Biochemist: The target is the probable 5-hydroxyisourate hydrolase R09H10.3.

Target sequence: MNKFSLFFALTATLMTITESAVPTASISAHVLDISGGSPAGGVQILAYIQQNDDWTKIGSEFTQDNGRVDWVSPDFTLIPGTYRLVYITEPYYKAKNVESFYPYVEVVFNIRDATQHYHVPLTLSPWGYSTYRGS

Starting minibinder sequence: QTPAEAFANAHMAAKTPEEQKELFERAVEYLKENDKSGKYYDAMQKLLKLFNEVLEDDNPDAKDERLLILHMAQQTVRQFLQ

Modelled complex:
């Protein structure tokens, strides 16, 4: 057995482990309309990161019919920092002929480990909202 | 203990999704018969519908969403019981 064959096999194993084992750093969201008992599709979510005491826009996505956005900022590589999601909720309720107390909802949160997956769900009604971080 | 009380008192994070659903459904059925205003029953029905949609979603984020919905549903039942 030569040293070149042993080195190549070890390198290939490490590349496979690296490609398959490292989770994709991402921020997902889900909007649930608790007043209607359904997910909220077509809600725009704007994403920002704080840089130099200002907000830099890093994404704008719309919830799918199931109320989900798999990645709020698909062209932005996560870094540690303070993030802000703005859920543009008023048009959703206006389309249902319902007045909402909220023109939009903001959720501000910190990411300290940018290699992790983060999920920012929003339960929504015309009179209240909640969000939760469990993992 | 009534089904509403059992639901309000349950430690939901320690329950399986199937146990959570059973407790939830029993609470909704109890409110159907016992909530004279109908507002708690109505709220609980909508939360159960969302719980079921999240339960059917094979998404790794679903556990956090179930617990959030369960927390809101427990608060709704606690208000009914006051």
């Amino acid at each position: 057995m030569n040293k070149f064959s042993l080195f190549f096999a070890l390198t290939a194993t490490l590349m496979t482990i690296t490609e398959s084992a490292v989770p994709t750093a991402s921020i997902s969201a889900h909007v649930l309309d608790i007043s209607g008992g359904s997910p909220a599709g077509g809600v725009q979510i704007l994403a920002y990161i704080q840089q130099n005491d200002d907000w830099t826009k890093i994404g704008s996505e719309f919830t799918q019919d199931n109320g989900r956005v798999d990645w709020v900022s698909p062209d932005f590589t996560l870094i540690p920092g303070t993030y802000r999601l703005v859920y543009i909720t008023e048009p959703y309720y206006k389309a249902k002929n319902v007045e909402s107390f909220y023109p939009y909802v903001e959720v501000v949160f910190n990411i300290r480990d940018a290699t992790q997956h983060y999920h920012v769900p929003l339960t929504l009604s015309p009179w209240g909202y909640s969000t939760y971080r469990g993992s | 203990q009534t089904p509403a009380e059992a639901f309000a008192n349950a430690h939901m994070a320690a329950k399986t999704p199937e146990e959570q659903k059973e407790l939830f459904e029993r609470a909704v059925e109890y409110l159907k018969e016992n909530d004279k205003s109908g507002k708690y029953y109505d709220a609980m029905q909508k939360l159960l519908k969302l719980f079921n949609e999240v339960l059917e979603d094979d998404n790794p984020d679903a556990k956090d969403e179930r617990l959030l919905i369960l927390h809101m549903a427990q608060q709704t039942v606690r208000q009914f019981l006051q």

All structures and binding effects discussed here are predicted rather than measured.

What does the binder replacement E65D do?

Structural biologist: It is predicted to be very helpful, and this candidate becomes the parent. On helix 4, aspartate keeps glutamate's hydrogen bonds to target H30 and H119 and its salt bridge to R68, though it stops packing against H119. Binder E53 and D61 gain contact with target P39 and H117, respectively. The shorter acid probably fits this polar patch more comfortably.

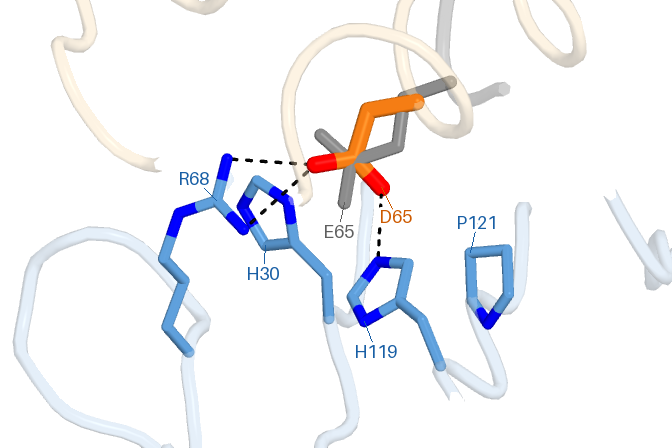
E65D beside target H30, R68 and H119, with the old side chain gray, the new one orange and target residues blue. These views use one predicted model apiece and draw its polar contacts as dashes; a bond that most other predictions lack is treated as absent in the text.

Biochemist: How about D57N, on helix 3?

Structural biologist: That candidate is inferior by the score. Aspartate forms a salt bridge with target R68, whereas asparagine finds no lasting partner. The side chains are similar in size, so the missing charge is the likely cause.

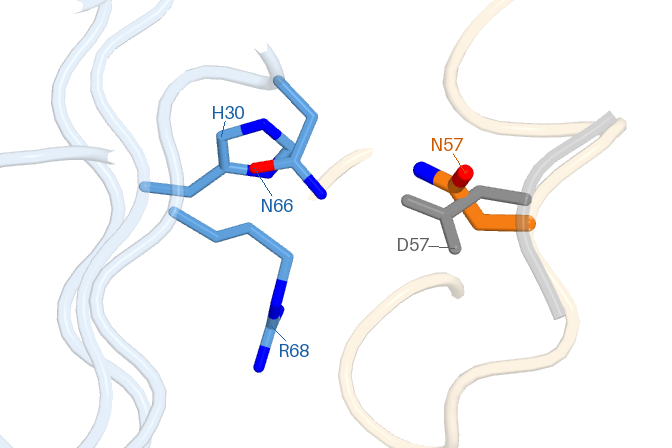
D57N with target H30, N66 and R68.

Biochemist: And the same replacement on helix 4, D61N?

Structural biologist: It is predicted to be harmful. Aspartate hydrogen-bonds to target S28, H117 and H119; asparagine loses the H119 bond and the packing against H117. An amide swaps an accepting oxygen for a donor group, which may suit these histidines less well.

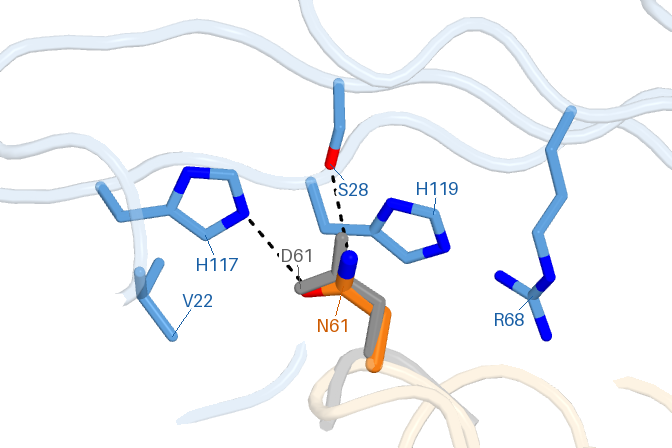
D61N with target S28, H117 and H119.

Biochemist: What happens with V54E?

Structural biologist: It is predicted to be harmless, without benefit, so the parent stays. Valine on helix 3 only grazes target H30, L32 and R68. Glutamate adds a salt bridge to R68, but binder L50 and E53 lose contact with target P39, perhaps cancelling the gain.

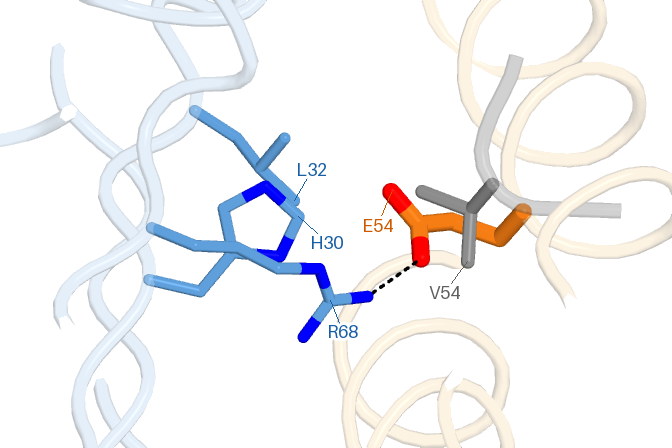
V54E with target H30, L32 and R68.

Biochemist: What about L47W and K49Y together, both on helix 3?

Structural biologist: By the model, this candidate is far less likely to bind. Tryptophan retains leucine's contact with target I34 and reaches T123. Tyrosine rests against target G37 but lacks lysine's hydrogen bond to its backbone, and binder K46 loses packing against target S35 and G37. The bulky rings may disturb the fit along this loop, though neither can be blamed individually.

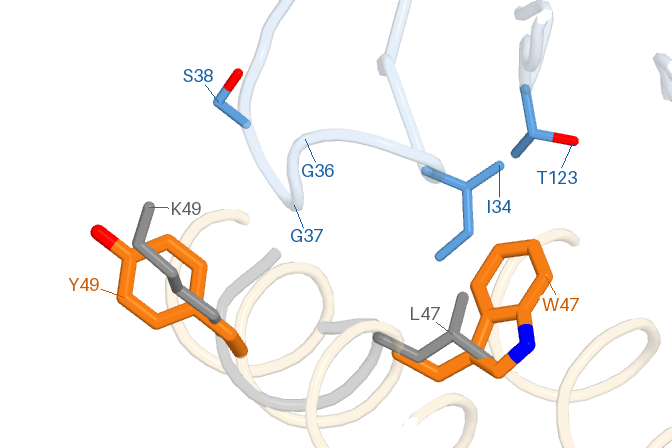
L47W and K49Y with target I34, G37 and T123.

Biochemist: How does A62K fare alongside M72V?

Structural biologist: The pair is predicted to be very harmful. In the parent, these helix 4 residues only brush the target, A62 at R68 and M72 at I34, T123 and S130. The candidate cannot be placed reliably, so there are no new contacts to explain the result. Repulsion between lysine and target R68 is one possibility.

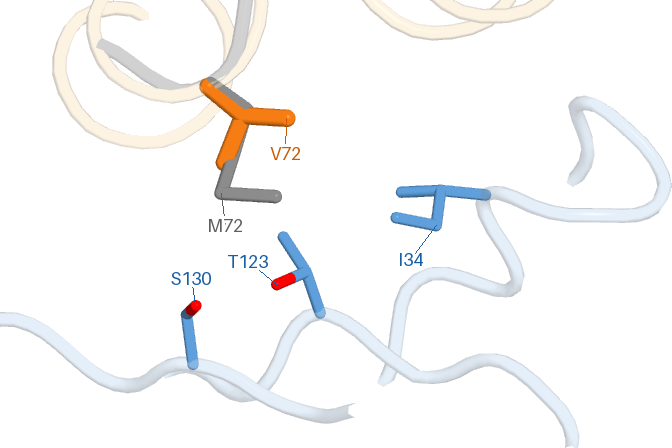
M72V, laid onto the parent's pose, with target I34, T123 and S130.

Biochemist: And M72V paired with D57E?

Structural biologist: This candidate is superior by the score, and both replacements enter the parent. Glutamate preserves the salt bridge to target R68, while valine settles against target T123, which methionine only skims. Neither earns separate credit, but the result suggests that A62K is the main problem in the previous pair.

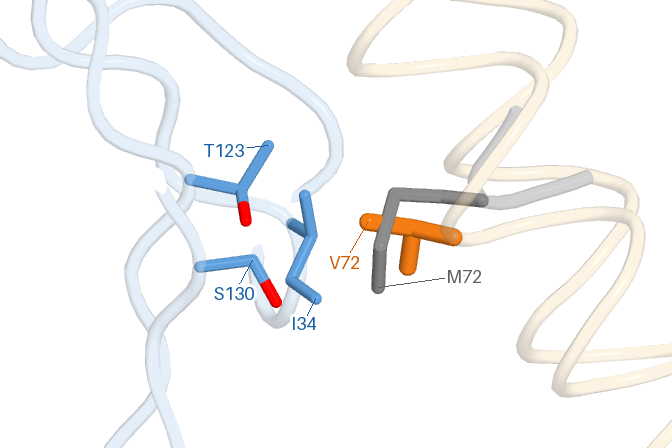
M72V with target I34, T123 and S130.

Biochemist: What do L50N and L68T do together?

Structural biologist: They make the candidate far inferior by the score. Binder L50 covers target L32, I34 and G37 through P39; asparagine keeps only P39. Binder L68 lies across target P121 through T123 and S130 through Y132; threonine keeps only Y132, adding a hydrogen bond to it. These polar residues apparently cannot replace broad hydrophobic packing, although their separate costs are unknown.

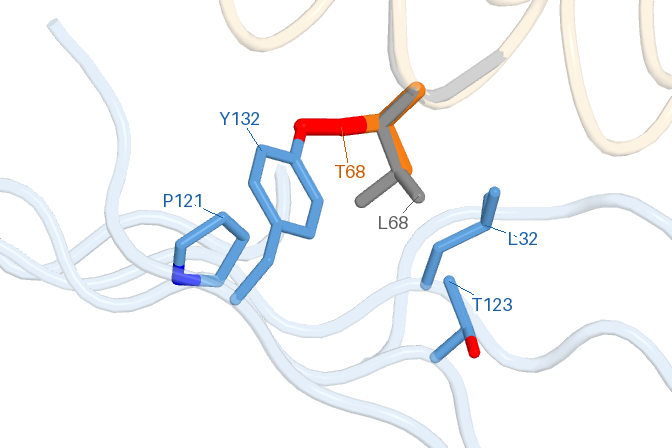
L68T with target L32, P121, T123 and Y132, the parent laid onto the new pose.

Biochemist: What about E53F, on helix 3?

Structural biologist: It is predicted to be helpful and is carried into the parent. Glutamate hardly reaches target G37 and P39, whereas phenylalanine lies against P39 and N66. Aromatic rings pack well against proline, which may explain the gain. Hydrogen bonds also appear from binder E57 to target N66 and from binder N59 to target R68.

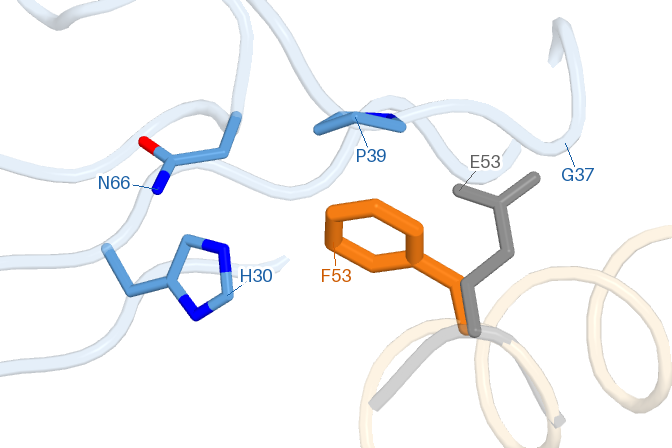
E53F with target G37, P39 and N66.

Biochemist: And N59S, in the loop between helices 3 and 4?

Structural biologist: The candidate is about level by the score, so the parent keeps asparagine. Serine gives up packing against target R68 but still hydrogen-bonds to it, suggesting that this packing matters little.

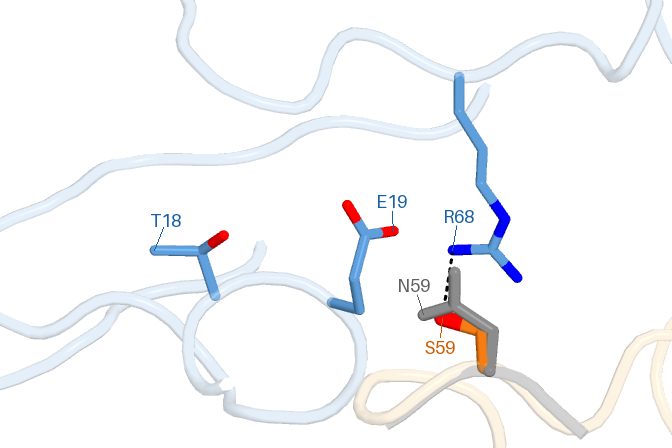
N59S with target T18, E19 and R68.

Biochemist: How does L50M with D64M compare?

Structural biologist: That candidate is less likely to bind, by the model. M50 still touches target L32, G37 and S38 but loses I34 and P39. At binder position 64, contact moves from target Y132 to H119 and P121. Branched leucine may fill its site better than flexible methionine, but either replacement could be responsible.

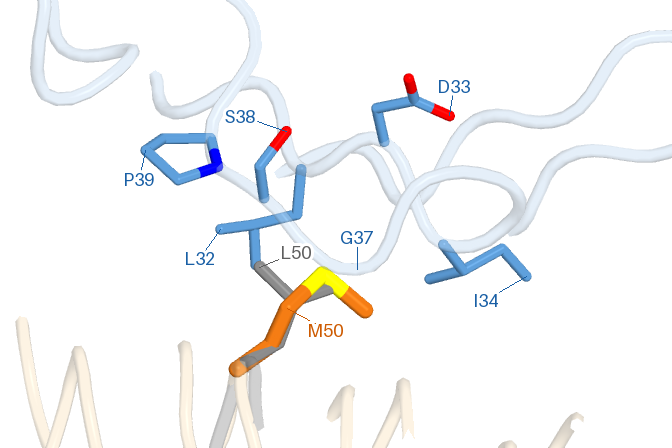
L50M with target L32, I34, G37, S38 and P39.

Biochemist: Returning to the loop, what does N59W do?

Structural biologist: It is predicted to be strongly harmful. Tryptophan leans on target R68 and H119 but lacks asparagine's hydrogen bond to R68. Binder D65 also loses its salt bridge to that arginine, and binder E57 its hydrogen bond to target N66. The large ring seems to disrupt the surrounding polar network.

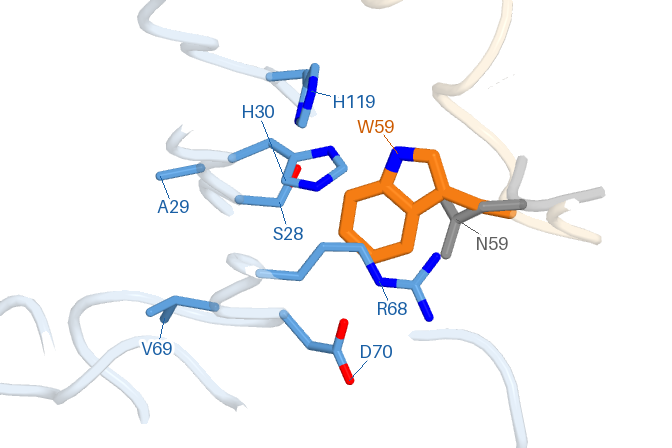
N59W with target S28, H30, R68 and H119.

Biochemist: What is the effect of D65N?

Structural biologist: By the score, it is inferior to the parent. Asparagine maintains the hydrogen bonds to target H30 and H119 but cannot form the salt bridge to R68. Binder D61 now pairs with that arginine, apparently without making up the loss, so charge at position 65 seems to matter as well as length.

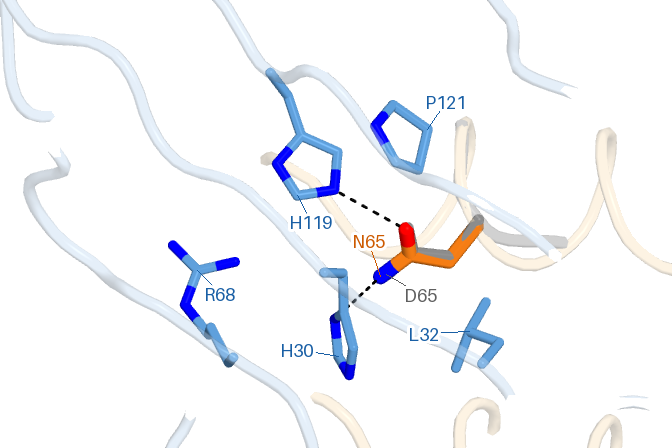
D65N with target H30, R68 and H119.

Biochemist: And D61I?

Structural biologist: This candidate is much less likely to bind, by the model. Isoleucine's side chain cannot reproduce aspartate's hydrogen bonds to target S28, H117 and H119, and it makes no persistent contact. The binder also shifts on the target. Together with D61N, this suggests that the aspartate anchors the pose.

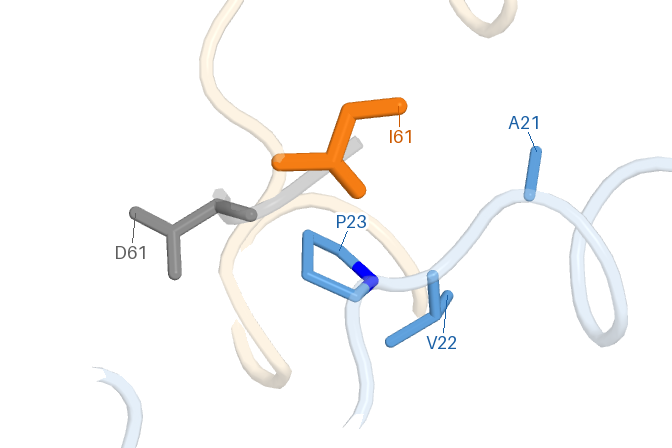
D61I with target A21, V22 and P23, the parent laid onto the new pose.

Biochemist: How does D58S fare?

Structural biologist: It is predicted to be harmless but no improvement, and the parent stands. Neither side chain engages the target consistently from this loop position, which probably explains the indifference.

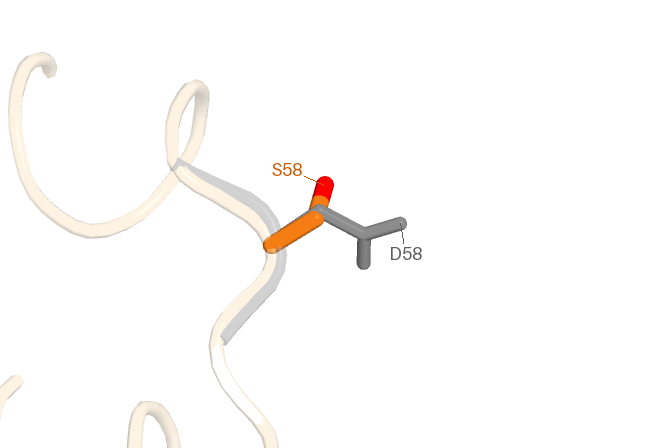
D58S, with no target residue near enough to draw.

Biochemist: What about N59D with P60K?

Structural biologist: By the model, the candidate is about as likely to bind as the parent, and neither replacement is kept. Aspartate trades asparagine's hydrogen bond to target R68 for a salt bridge. Proline touches target V22, whereas lysine touches H117. These exchanges appear to offer no net advantage.

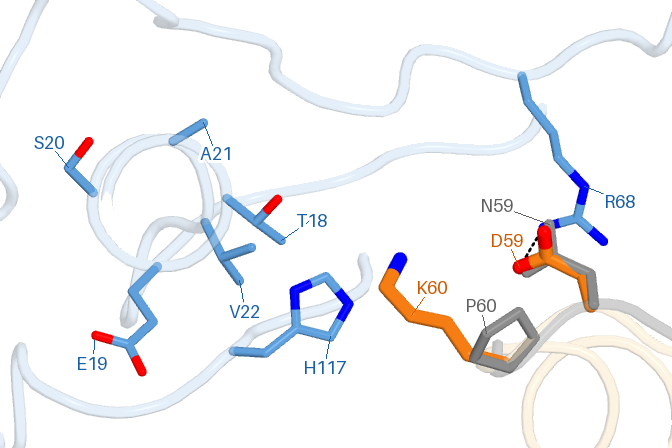
N59D and P60K with target V22, R68 and H117.

Biochemist: And L50I combined with E57I?

Structural biologist: The combination is predicted to be harmful. I50 keeps most of leucine's contacts but misses target P39. I57 forfeits glutamate's bonds to target N66 and R68 and merely grazes H30, while binder N59 also lets go of R68. Losing the acid is a plausible cause, given D57N, but L50I may contribute.

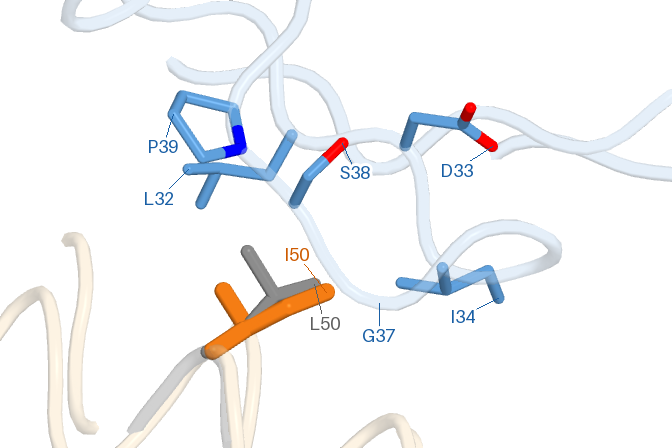
L50I with target L32, I34, G37, S38 and P39.

Biochemist: What does N59D do alone?

Structural biologist: It is roughly equal by the score, leaving the parent unchanged. Aspartate again replaces the hydrogen bond to target R68 with a salt bridge, but it sits near target D70, whose like charge may offset the attraction. This also suggests that P60K has little effect in the earlier pair.

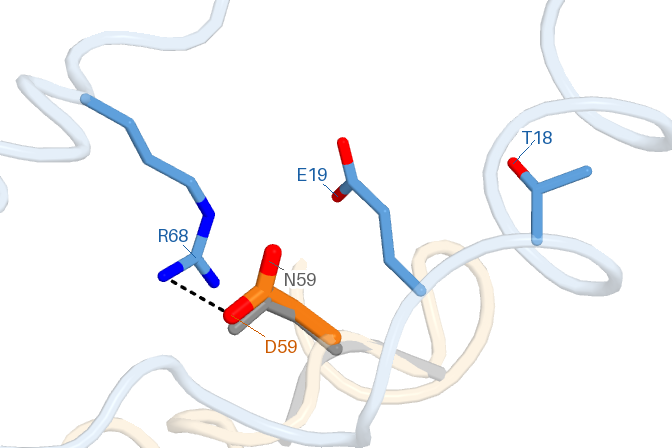
N59D with target T18, E19 and R68.

Biochemist: Which candidate ranks best overall?

Structural biologist: The one carrying E53F, D57E, E65D and M72V. It is far superior to the starting design by the score, and its interface is predicted with confidence.

Its sequence is: QTPAEAFANAHMAAKTPEEQKELFERAVEYLKENDKSGKYYDAMQKLLKLFNFVLEEDNPDAKDDRLLILHVAQQTVRQFLQ

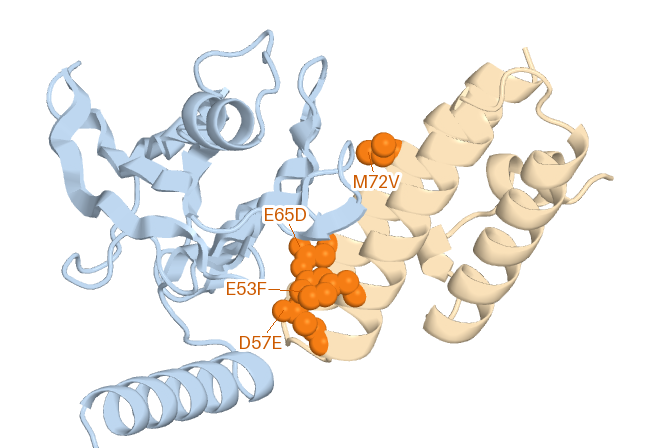
The whole final complex, with the target pale blue, the binder pale orange and side chains that differ from the start as orange spheres.

Biochemist: So what does this target want from a binder?

Structural biologist: The predictions favor well-placed acids facing the target's histidines and R68. Aspartate is preferred at binder position 61, bonding to target S28, H117 and H119, and at 65, bonding to target H30, H119 and R68. An acid at 57 also engages R68, but further salt bridges from 54 or 59 bring no predicted gain.

Beside that patch, they favor close hydrophobic packing: leucine at binder position 50 against target L32, I34 and P39, phenylalanine at 53 against P39, and leucine at 68 across the surface around P121 and Y132. At the edges, binder K46 and L47 follow the target loop around I34 and S35, and V72 meets target T123. Of these, only position 53 is varied alone, so the other preferences are less certain.

The binder loop tolerates serine at 58 and small polar residues at 59. The predictions argue against tryptophan at 59 and against removing the charge at 57, 61 or 65. From paired replacements, they also caution against polar residues at 50 and 68, large aromatics at 47 and 49, and lysine at 62, next to target R68.